# Side-chain replacements in an antibody Fv designed against a GNAT family acetyltransferase

The target was a GNAT family acetyltransferase from Eubacteriales, possibly a single domain of it: MIDLSGIVGIPLLKKSRFTGSDNHMCFMLEKRSEEEVTRLAAVVWPGSYCYDATPEEKKTTELFEFSEDGLKQAVVWMNEQSKLEINQKIC

The starting Fv, numbered sequentially along each chain, was: VH: EVKLQESGGGLVQPGGSLKLSCATSGFTSSYHWLYWVRQTPEKRLEWVAYISPGGSFTYYPDTVKGRFTISRDNAKNTLYLQMSRLKSEDTAMYYCARESTTRPMAYWGQGTTVTVSS VL: DIVLTQSPSSLSASLGDTITITCHASQNINDKLSWYQQKPGNIPKLLIYKASTLHTGVPSRFSGSGSGTGFTLTISSLQPEDIATYYCQQDYSKLLTFGGGTKLEIK

A model of the two together, with the target as the first chain:
Amino acid sequence: MIDLSGIVGIPLLKKSRFTGSDNHMCFMLEKRSEEEVTRLAAVVWPGSYCYDATPEEKKTTELFEFSEDGLKQAVVWMNEQSKLEINQKIC
Amino acid sequence: EVKLQESGGGLVQPGGSLKLSCATSGFTSSYHWLYWVRQTPEKRLEWVAYISPGGSFTYYPDTVKGRFTISRDNAKNTLYLQMSRLKSEDTAMYYCARESTTRPMAYWGQGTTVTVSS
Amino acid sequence: DIVLTQSPSSLSASLGDTITITCHASQNINDKLSWYQQKPGNIPKLLIYKASTLHTGVPSRFSGSGSGTGFTLTISSLQPEDIATYYCQQDYSKLLTFGGGTKLEIK
Repeated sequence: MIDLSGIVGIPLLKKSRFTGSDNHMCFMLEKRSEEEVTRLAAVVWPGSYCYDATPEEKKTTELFEFSEDGLKQAVVWMNEQSKLEINQKIC
Repeated sequence: EVKLQESGGGLVQPGGSLKLSCATSGFTSSYHWLYWVRQTPEKRLEWVAYISPGGSFTYYPDTVKGRFTISRDNAKNTLYLQMSRLKSEDTAMYYCARESTTRPMAYWGQGTTVTVSS
Repeated sequence: DIVLTQSPSSLSASLGDTITITCHASQNINDKLSWYQQKPGNIPKLLIYKASTLHTGVPSRFSGSGSGTGFTLTISSLQPEDIATYYCQQDYSKLLTFGGGTKLEIK
């Protein structure tokens, strides 16, 4: 189970991406902006490679509000993703 | 230039099924909420569904919940609406739309007509 | 569901007039109201969002006001191209709703 309380907050995400893993699922959180709107991206993928080395077709992405509430929702979403069969496979 | 173009409308009998497509271009598809809105013959506008940028969250009004499914394929820049158990009251022009920066539906397609006739 | 009631359902006015259209929400929606224009034979077009903010490219003769439950669209210096049906729409709820529309004709 992913719990980022006290580890990751919006101030950190304003400055950099954050990466981690839960069992066989990797995840990344980052700020994304388009058309003057800033959002929080949460990206998950099954596997052994880092974000940059993982093909886009293996990644699952969702966007959230760029706020502490959006970060909480992103963590809930990532924990649901970690339960999916594709993210639990042992290679 | 932001463009949306619907297709897949037609005539169908009550109880039938139909899948609408919306081709999108001119923007990063995976960044935006997408919507289906319909306009009845009486010219009322009715929201039908919307879907989050990643496709993980979908919302429907009670009038179509359980019968319609919104989905998206961001790699193909395409939004879908699977309609099932169609009723005469589903007869409408169906539009796809994209949010603006503050969530209103700022970009609309030209629409595709669905007619459900007994 | 949040019901939006537009008044009037239809309106006839002269070129150069100033007209107002109202939209009443069945509960508080803060400023989460948008206005759309649909000219005959055309697709809907966003005019105003957040109750009072003009969308890019919309003439300044269009204005919106209100918050909570009562909202107004005002069109000043009415032009021939303003012949359209106008709709309000709320996005305060996750269940989006539109008003019934106001058909504007010019004498």

All structures and effects on binding reported here came from computation rather than experiment.

## Round 1

Changing VH serine 30 to tryptophan, glycine 54 to lysine and serine 56 to alanine produced much looser predicted binding than the starting design. Ser30 had only grazed target Leu63, but the backbones of Gly54 and Ser56 had hydrogen-bonded to target Glu62, and the Ser56 side chain had bonded to both Glu62 and Trp77. The variant could not be placed reliably on the target. Losing the hydroxyl or crowding the CDR-H2 loop could each have been responsible.

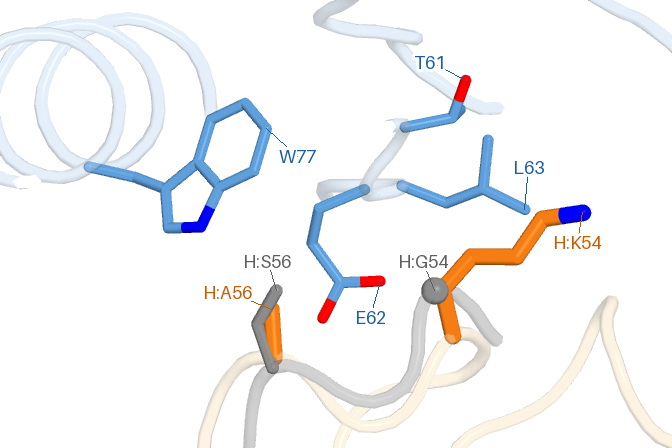
VH serine 56 to alanine and glycine 54 to lysine near target Glu62 and Trp77, with old side chains gray, new ones orange and target residues blue. Throughout, dashed lines are the polar contacts of just the one model drawn; the text goes by what most predictions agree on, which may be fewer bonds.

## Round 2

VH threonine 101 to arginine was likely a wash. In CDR-H3, the threonine had rested against target Glu35 and Val37. Arginine kept the Val37 contact and formed a salt bridge with target Glu36, but VH Tyr31 lost its hydrogen bonds to the target backbone. Gains and losses may have cancelled, and the starting design was retained.

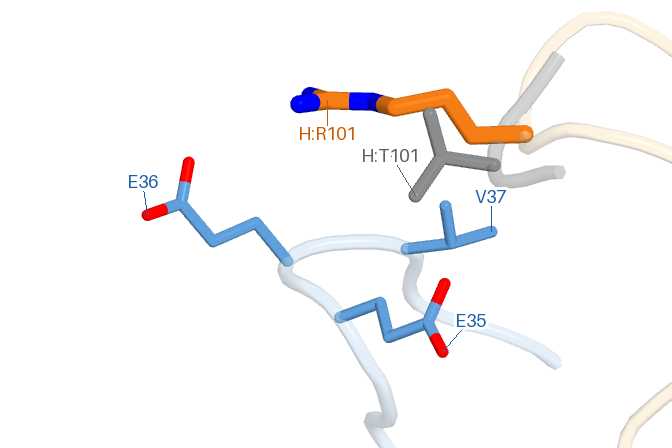
VH threonine 101 to arginine beside target Glu35, Glu36 and Val37.

## Round 3

The variant combining VH threonine 28 to isoleucine, glycine 54 to isoleucine and serine 56 to alanine was likely to bind far less avidly than the starting design. No dependable model of the complex emerged. The replacements removed the hydroxyls that had bonded to target Glu34 (from Thr28) and to Glu62 and Trp77 (from Ser56). Isoleucine also tolerates fewer backbone conformations than glycine, so the cause remained ambiguous.

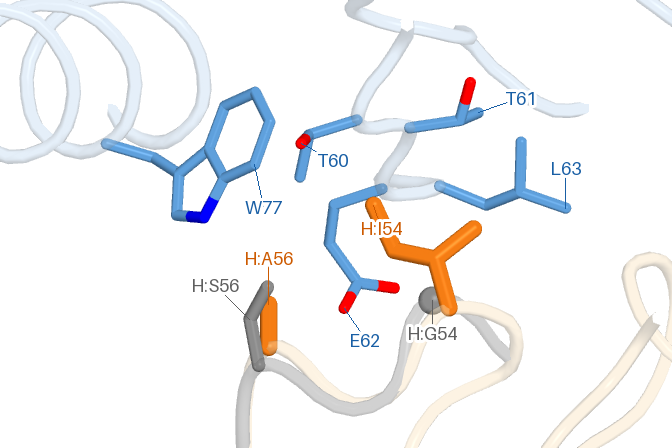
VH serine 56 to alanine and glycine 54 to isoleucine, overlaid on the earlier pose near target Glu62 and Trp77.

## Round 4

VH tyrosine 31 to glutamate, compared with the starting design, produced much looser modelled binding. This CDR-H1 tyrosine had lain against target Arg32, Ser33, Glu34, Arg39 and Leu63. It had also hydrogen-bonded to the backbone of Arg32, Glu34 and Val37, and through its own backbone to Arg39. With glutamate, the binding mode became uncertain. Despite the nearby arginines, the site appeared to need a broad ring more than a negative charge.

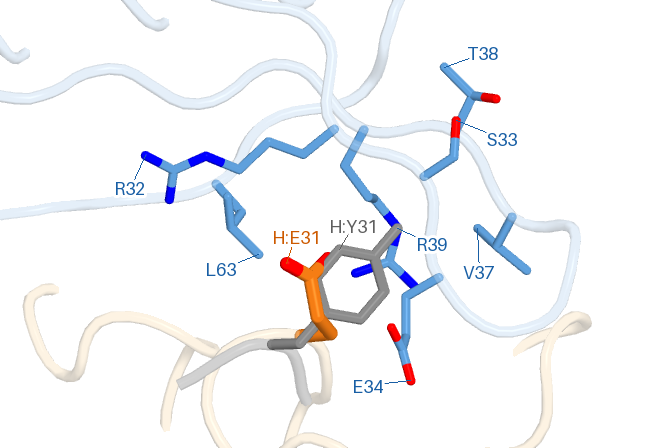
VH tyrosine 31 to glutamate among target Arg32, Ser33, Glu34, Val37, Arg39 and Leu63.

## Round 5

Together, VH histidine 32 to tyrosine, VH threonine 102 to isoleucine and VL histidine 55 to arginine were likely an improvement. His32 had only brushed target Glu34, Glu35 and Arg39, whereas the longer tyrosine packed against Glu35, in a target loop, and hydrogen-bonded to it. VH Thr101 meanwhile lost its contact with Glu35. Neither VH 102 nor VL 55 touched the target consistently before or after. Tyr32 offered the most visible explanation, although this round did not isolate it. All three replacements were carried forward in the best design so far.

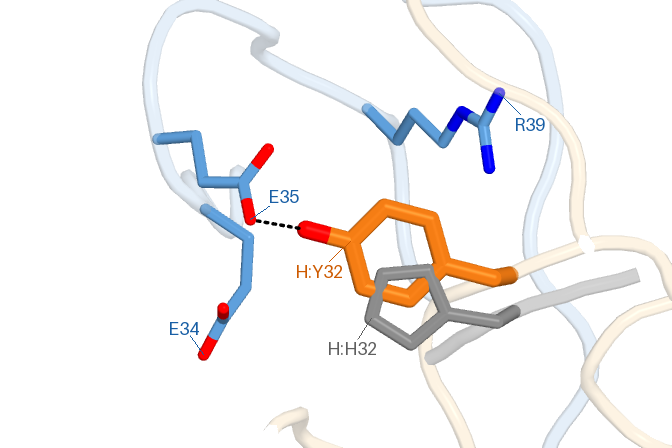
VH histidine 32 to tyrosine beside target Glu34, Glu35 and Arg39.

## Round 6

The VH phenylalanine 57 to alanine variant was likely to bind much less avidly than the best design so far. The CDR-H2 ring had packed against target Glu62 and Phe64, on a strand, and Trp77, on a helix. A methyl group could hardly cover that largely aromatic surface, which probably explained why no convincing complex was obtained.

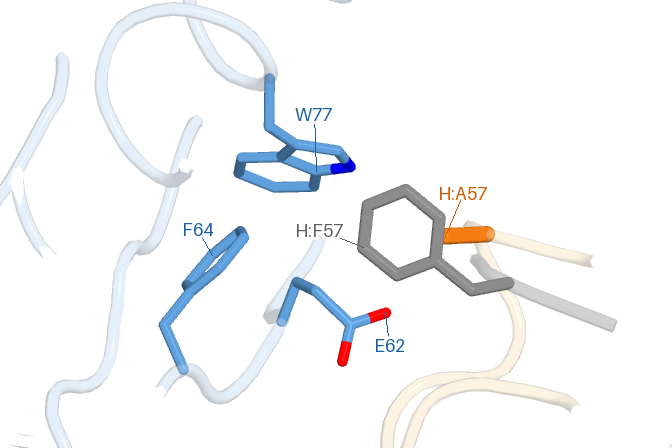
VH phenylalanine 57 to alanine opposite target Glu62, Phe64 and Trp77.

## Round 7

VH serine 56 to arginine, set against the best design so far, produced far looser predicted binding. Serine had fitted against target Glu62 and Trp77 while hydrogen-bonding to both. Arginine could in principle pair with the glutamate, yet the variant had no well-defined position on the target. Close-range hydrogen bonding by a small hydroxyl seemed to matter more here than complementary charge.

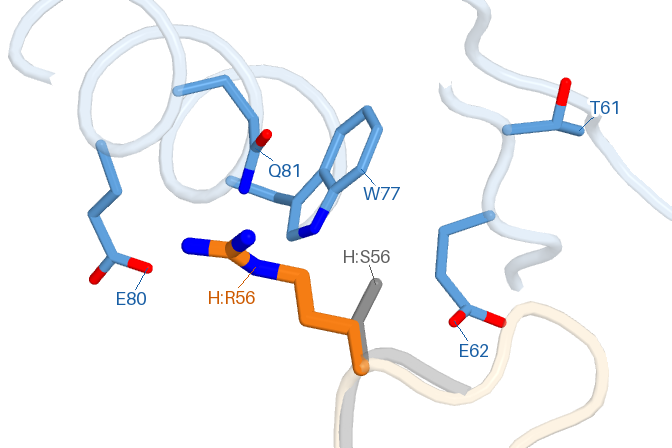
VH serine 56 to arginine, overlaid on the earlier pose near target Glu62, Trp77 and Glu80.

## Round 8

VH tyrosine 32 to serine was likely a major setback. Serine gave up both the packing and the hydrogen bond with target Glu35, and only skimmed Arg39. Neighbouring VH Tyr31 also lost its packing against Arg39 and its bonds to the backbone of target Arg32 and Val37. The Tyr32 ring therefore seemed both to carry a hydroxyl out to Glu35 and to brace its neighbour.

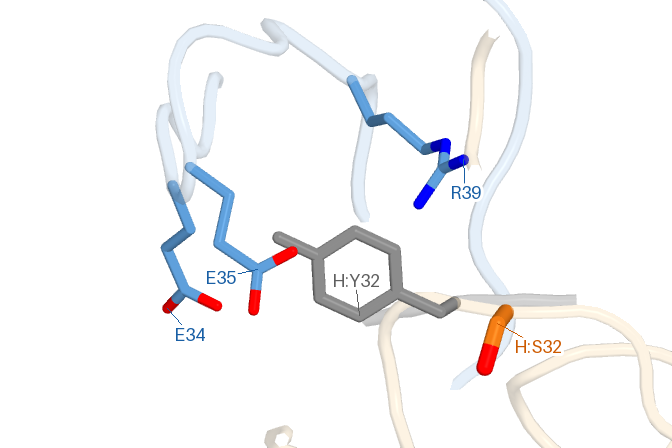
VH tyrosine 32 to serine near target Glu34, Glu35 and Arg39.

## Round 9

The variant with VH serine 52 to phenylalanine, glycine 55 to asparagine and glutamate 99 to tryptophan was expected to bind far less avidly than the best design so far. Ser52 and the Gly55 backbone had hydrogen-bonded to target Glu62, while Glu99 had formed a salt bridge with target Arg39. The variant's placement was unreliable. Bulky rings had displaced polar partners of two charged residues, a plausible cause, though no single replacement could be blamed.

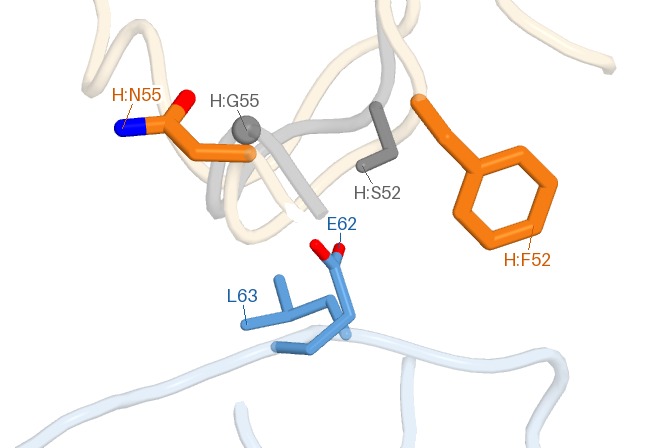
VH serine 52 to phenylalanine and glycine 55 to asparagine, overlaid on the earlier pose beside target Glu62 and Leu63.

## Round 10

Changing VH tyrosine 32 to arginine, proline 53 to tryptophan and phenylalanine 57 to asparagine produced much looser computed binding than the best design so far. The original residues had packed against target Glu35, Leu63 and the Phe64–Trp77 patch, respectively, and no trustworthy pose remained without them. Given rounds 6 and 8, losing either aromatic ring might have sufficed, so the effect at position 53 was unknown.

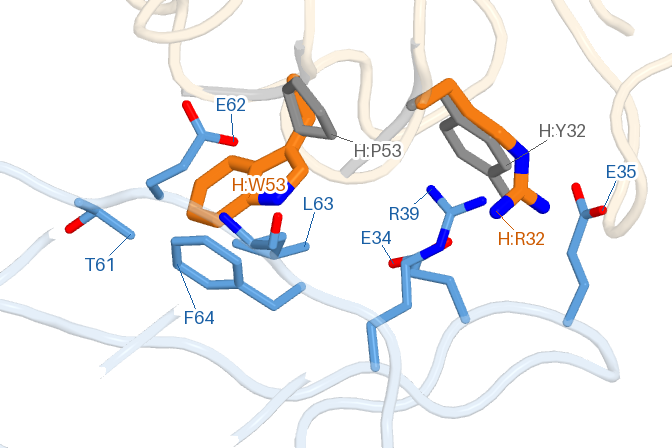
VH proline 53 to tryptophan and tyrosine 32 to arginine, overlaid on the earlier pose near target Glu35, Arg39 and Leu63.

## Round 11

VH threonine 101 to asparagine was likely a setback. Both residues packed against target Val37, and the variant even gained a hydrogen bond from the VH Thr28 backbone to target Glu34. The contacts did not account for the decline.

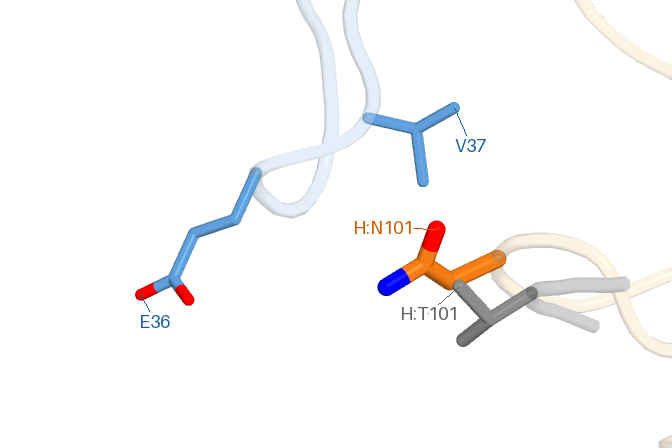
VH threonine 101 to asparagine beside target Glu36 and Val37.

## Round 12

The VL aspartate 91 to histidine variant was likely to bind about as well as the best design so far. Neither side chain at this CDR-L3 position made lasting contact with the target, which presumably explained why removing the negative charge mattered little. Aspartate was kept.

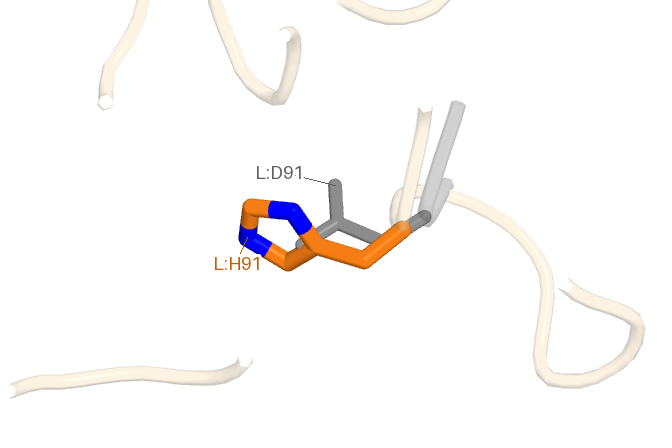
VL aspartate 91 to histidine, with no target residue close enough to be drawn.

## Round 13

VH phenylalanine 57 to aspartate produced far looser predicted binding than the best design so far. As with alanine, the packing against target Glu62, Phe64 and Trp77 gave way to an unresolved binding mode. Repulsion from Glu62 may have contributed, but loss of the ring was the feature common to every replacement at this position.

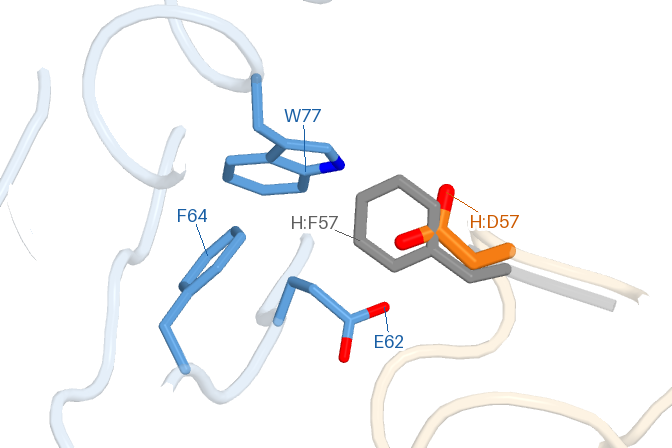
VH phenylalanine 57 to aspartate facing target Glu62, Phe64 and Trp77.

## Round 14

VH threonine 28 to valine was likely a step backward. Threonine had hydrogen-bonded to target Glu34, which valine hardly reached. Because valine has nearly the same shape, with a methyl in place of the hydroxyl, the comparison suggested that the hydrogen bond itself was valuable.

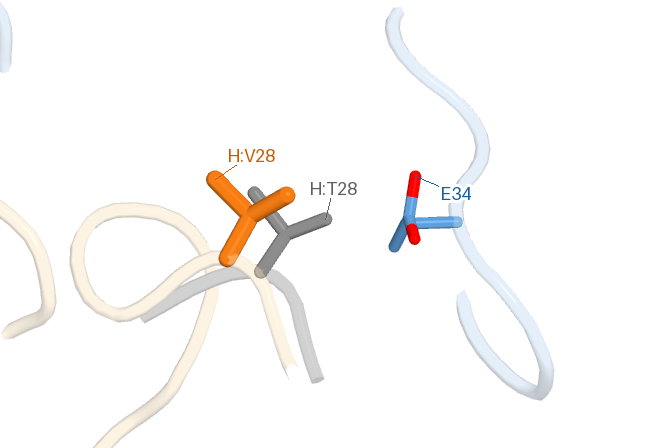
VH threonine 28 to valine beside target Glu34.

## Round 15

The variant carrying VH tyrosine 31 to arginine, tyrosine 32 to tryptophan and proline 53 to tyrosine was likely to bind much less avidly than the best design so far. Tyr31 had covered the target from Arg32 to Leu63, Tyr32 had bonded to Glu35, and Pro53 had rested on Leu63. The new complex could not be modelled with confidence. Arginine at 31 may have been repelled by target Arg32 and Arg39, and the larger rings may have crowded the interface, but these effects were inseparable.

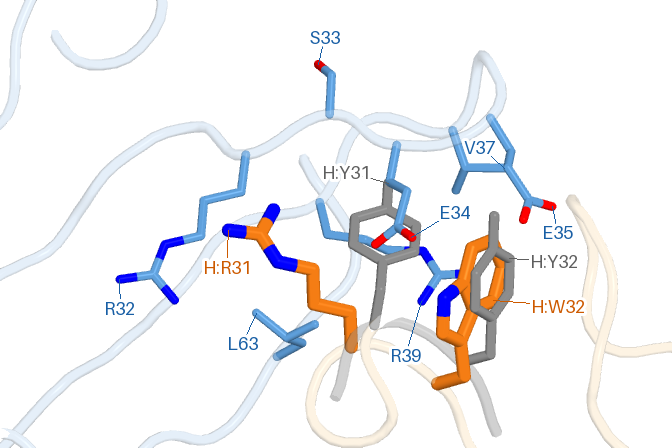
VH tyrosine 31 to arginine and tyrosine 32 to tryptophan near target Arg32, Glu35, Arg39 and Leu63.

## Round 16

VH tyrosine 31 to phenylalanine, compared with the best design so far, produced tighter predicted binding. Removing the hydroxyl cost the hydrogen bonds to the backbone of target Arg32 and Val37. However, the ring kept its packing against Arg32, Ser33, Glu34, Arg39 and Leu63 and added Val37, while the VH backbone stayed bonded to Arg39. A buried hydroxyl must shed its water, and here its bonds may not have repaid that cost. The replacement was carried forward.

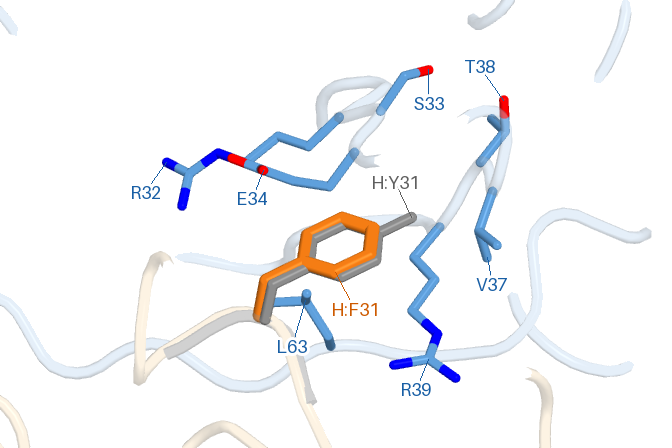
VH tyrosine 31 to phenylalanine among target Arg32, Ser33, Glu34, Val37, Arg39 and Leu63.

## Round 17

VH serine 30 to isoleucine was likely neutral. Serine had made only glancing contact with target Leu63, whereas isoleucine packed against target Thr61. The added contact was perhaps too peripheral to matter, and serine was retained.

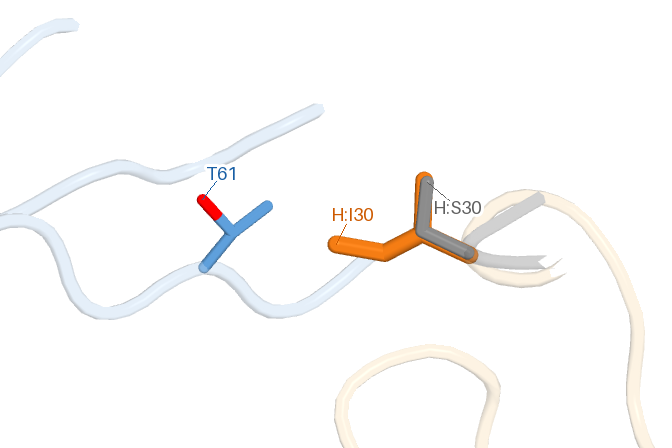
VH serine 30 to isoleucine beside target Thr61.

## The final design and what the target favored

The best design overall came from round 16. It carried VH Phe31, Tyr32 and Ile102 with VL Arg55, had a confidently modelled interface, and was predicted to bind far better than the starting Fv.

Its sequence was: VH: EVKLQESGGGLVQPGGSLKLSCATSGFTSSFYWLYWVRQTPEKRLEWVAYISPGGSFTYYPDTVKGRFTISRDNAKNTLYLQMSRLKSEDTAMYYCARESTIRPMAYWGQGTTVTVSS VL: DIVLTQSPSSLSASLGDTITITCHASQNINDKLSWYQQKPGNIPKLLIYKASTLRTGVPSRFSGSGSGTGFTLTISSLQPEDIATYYCQQDYSKLLTFGGGTKLEIK

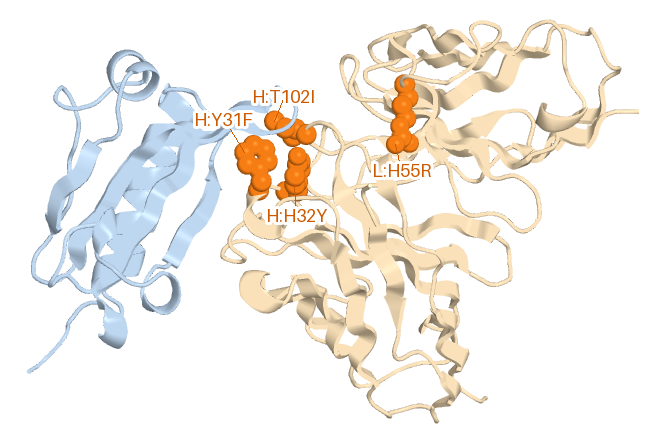
The final complex, with the target pale blue, the binder pale orange and side chains differing from the start shown as orange spheres.

The predictions favored a VH interface built on three aromatic side chains: phenylalanine at 31 against the target strands bearing Arg32, Val37, Arg39 and Leu63, tyrosine at 32 reaching Glu35, and phenylalanine at 57 against Phe64 and Trp77. Around these they favored small hydroxyl residues, with VH Thr28 bonding to target Glu34 and VH Ser56 to Glu62 and Trp77.

VH Ser52 and Gly54 also bonded to target Glu62, VH Pro53 packed against Leu63, and VH Arg98 and Glu99 paired with Glu35 and Arg39. None of these was replaced alone, so only their contacts and the combined variants argued for keeping them.

The predictions argued against exchanging the aromatic rings for small or charged residues, adding bulk to CDR-H2 around target Glu62, removing the hydroxyl at VH 28, or placing asparagine at VH 101. A new salt bridge or peripheral contact was not enough on its own to improve predicted binding.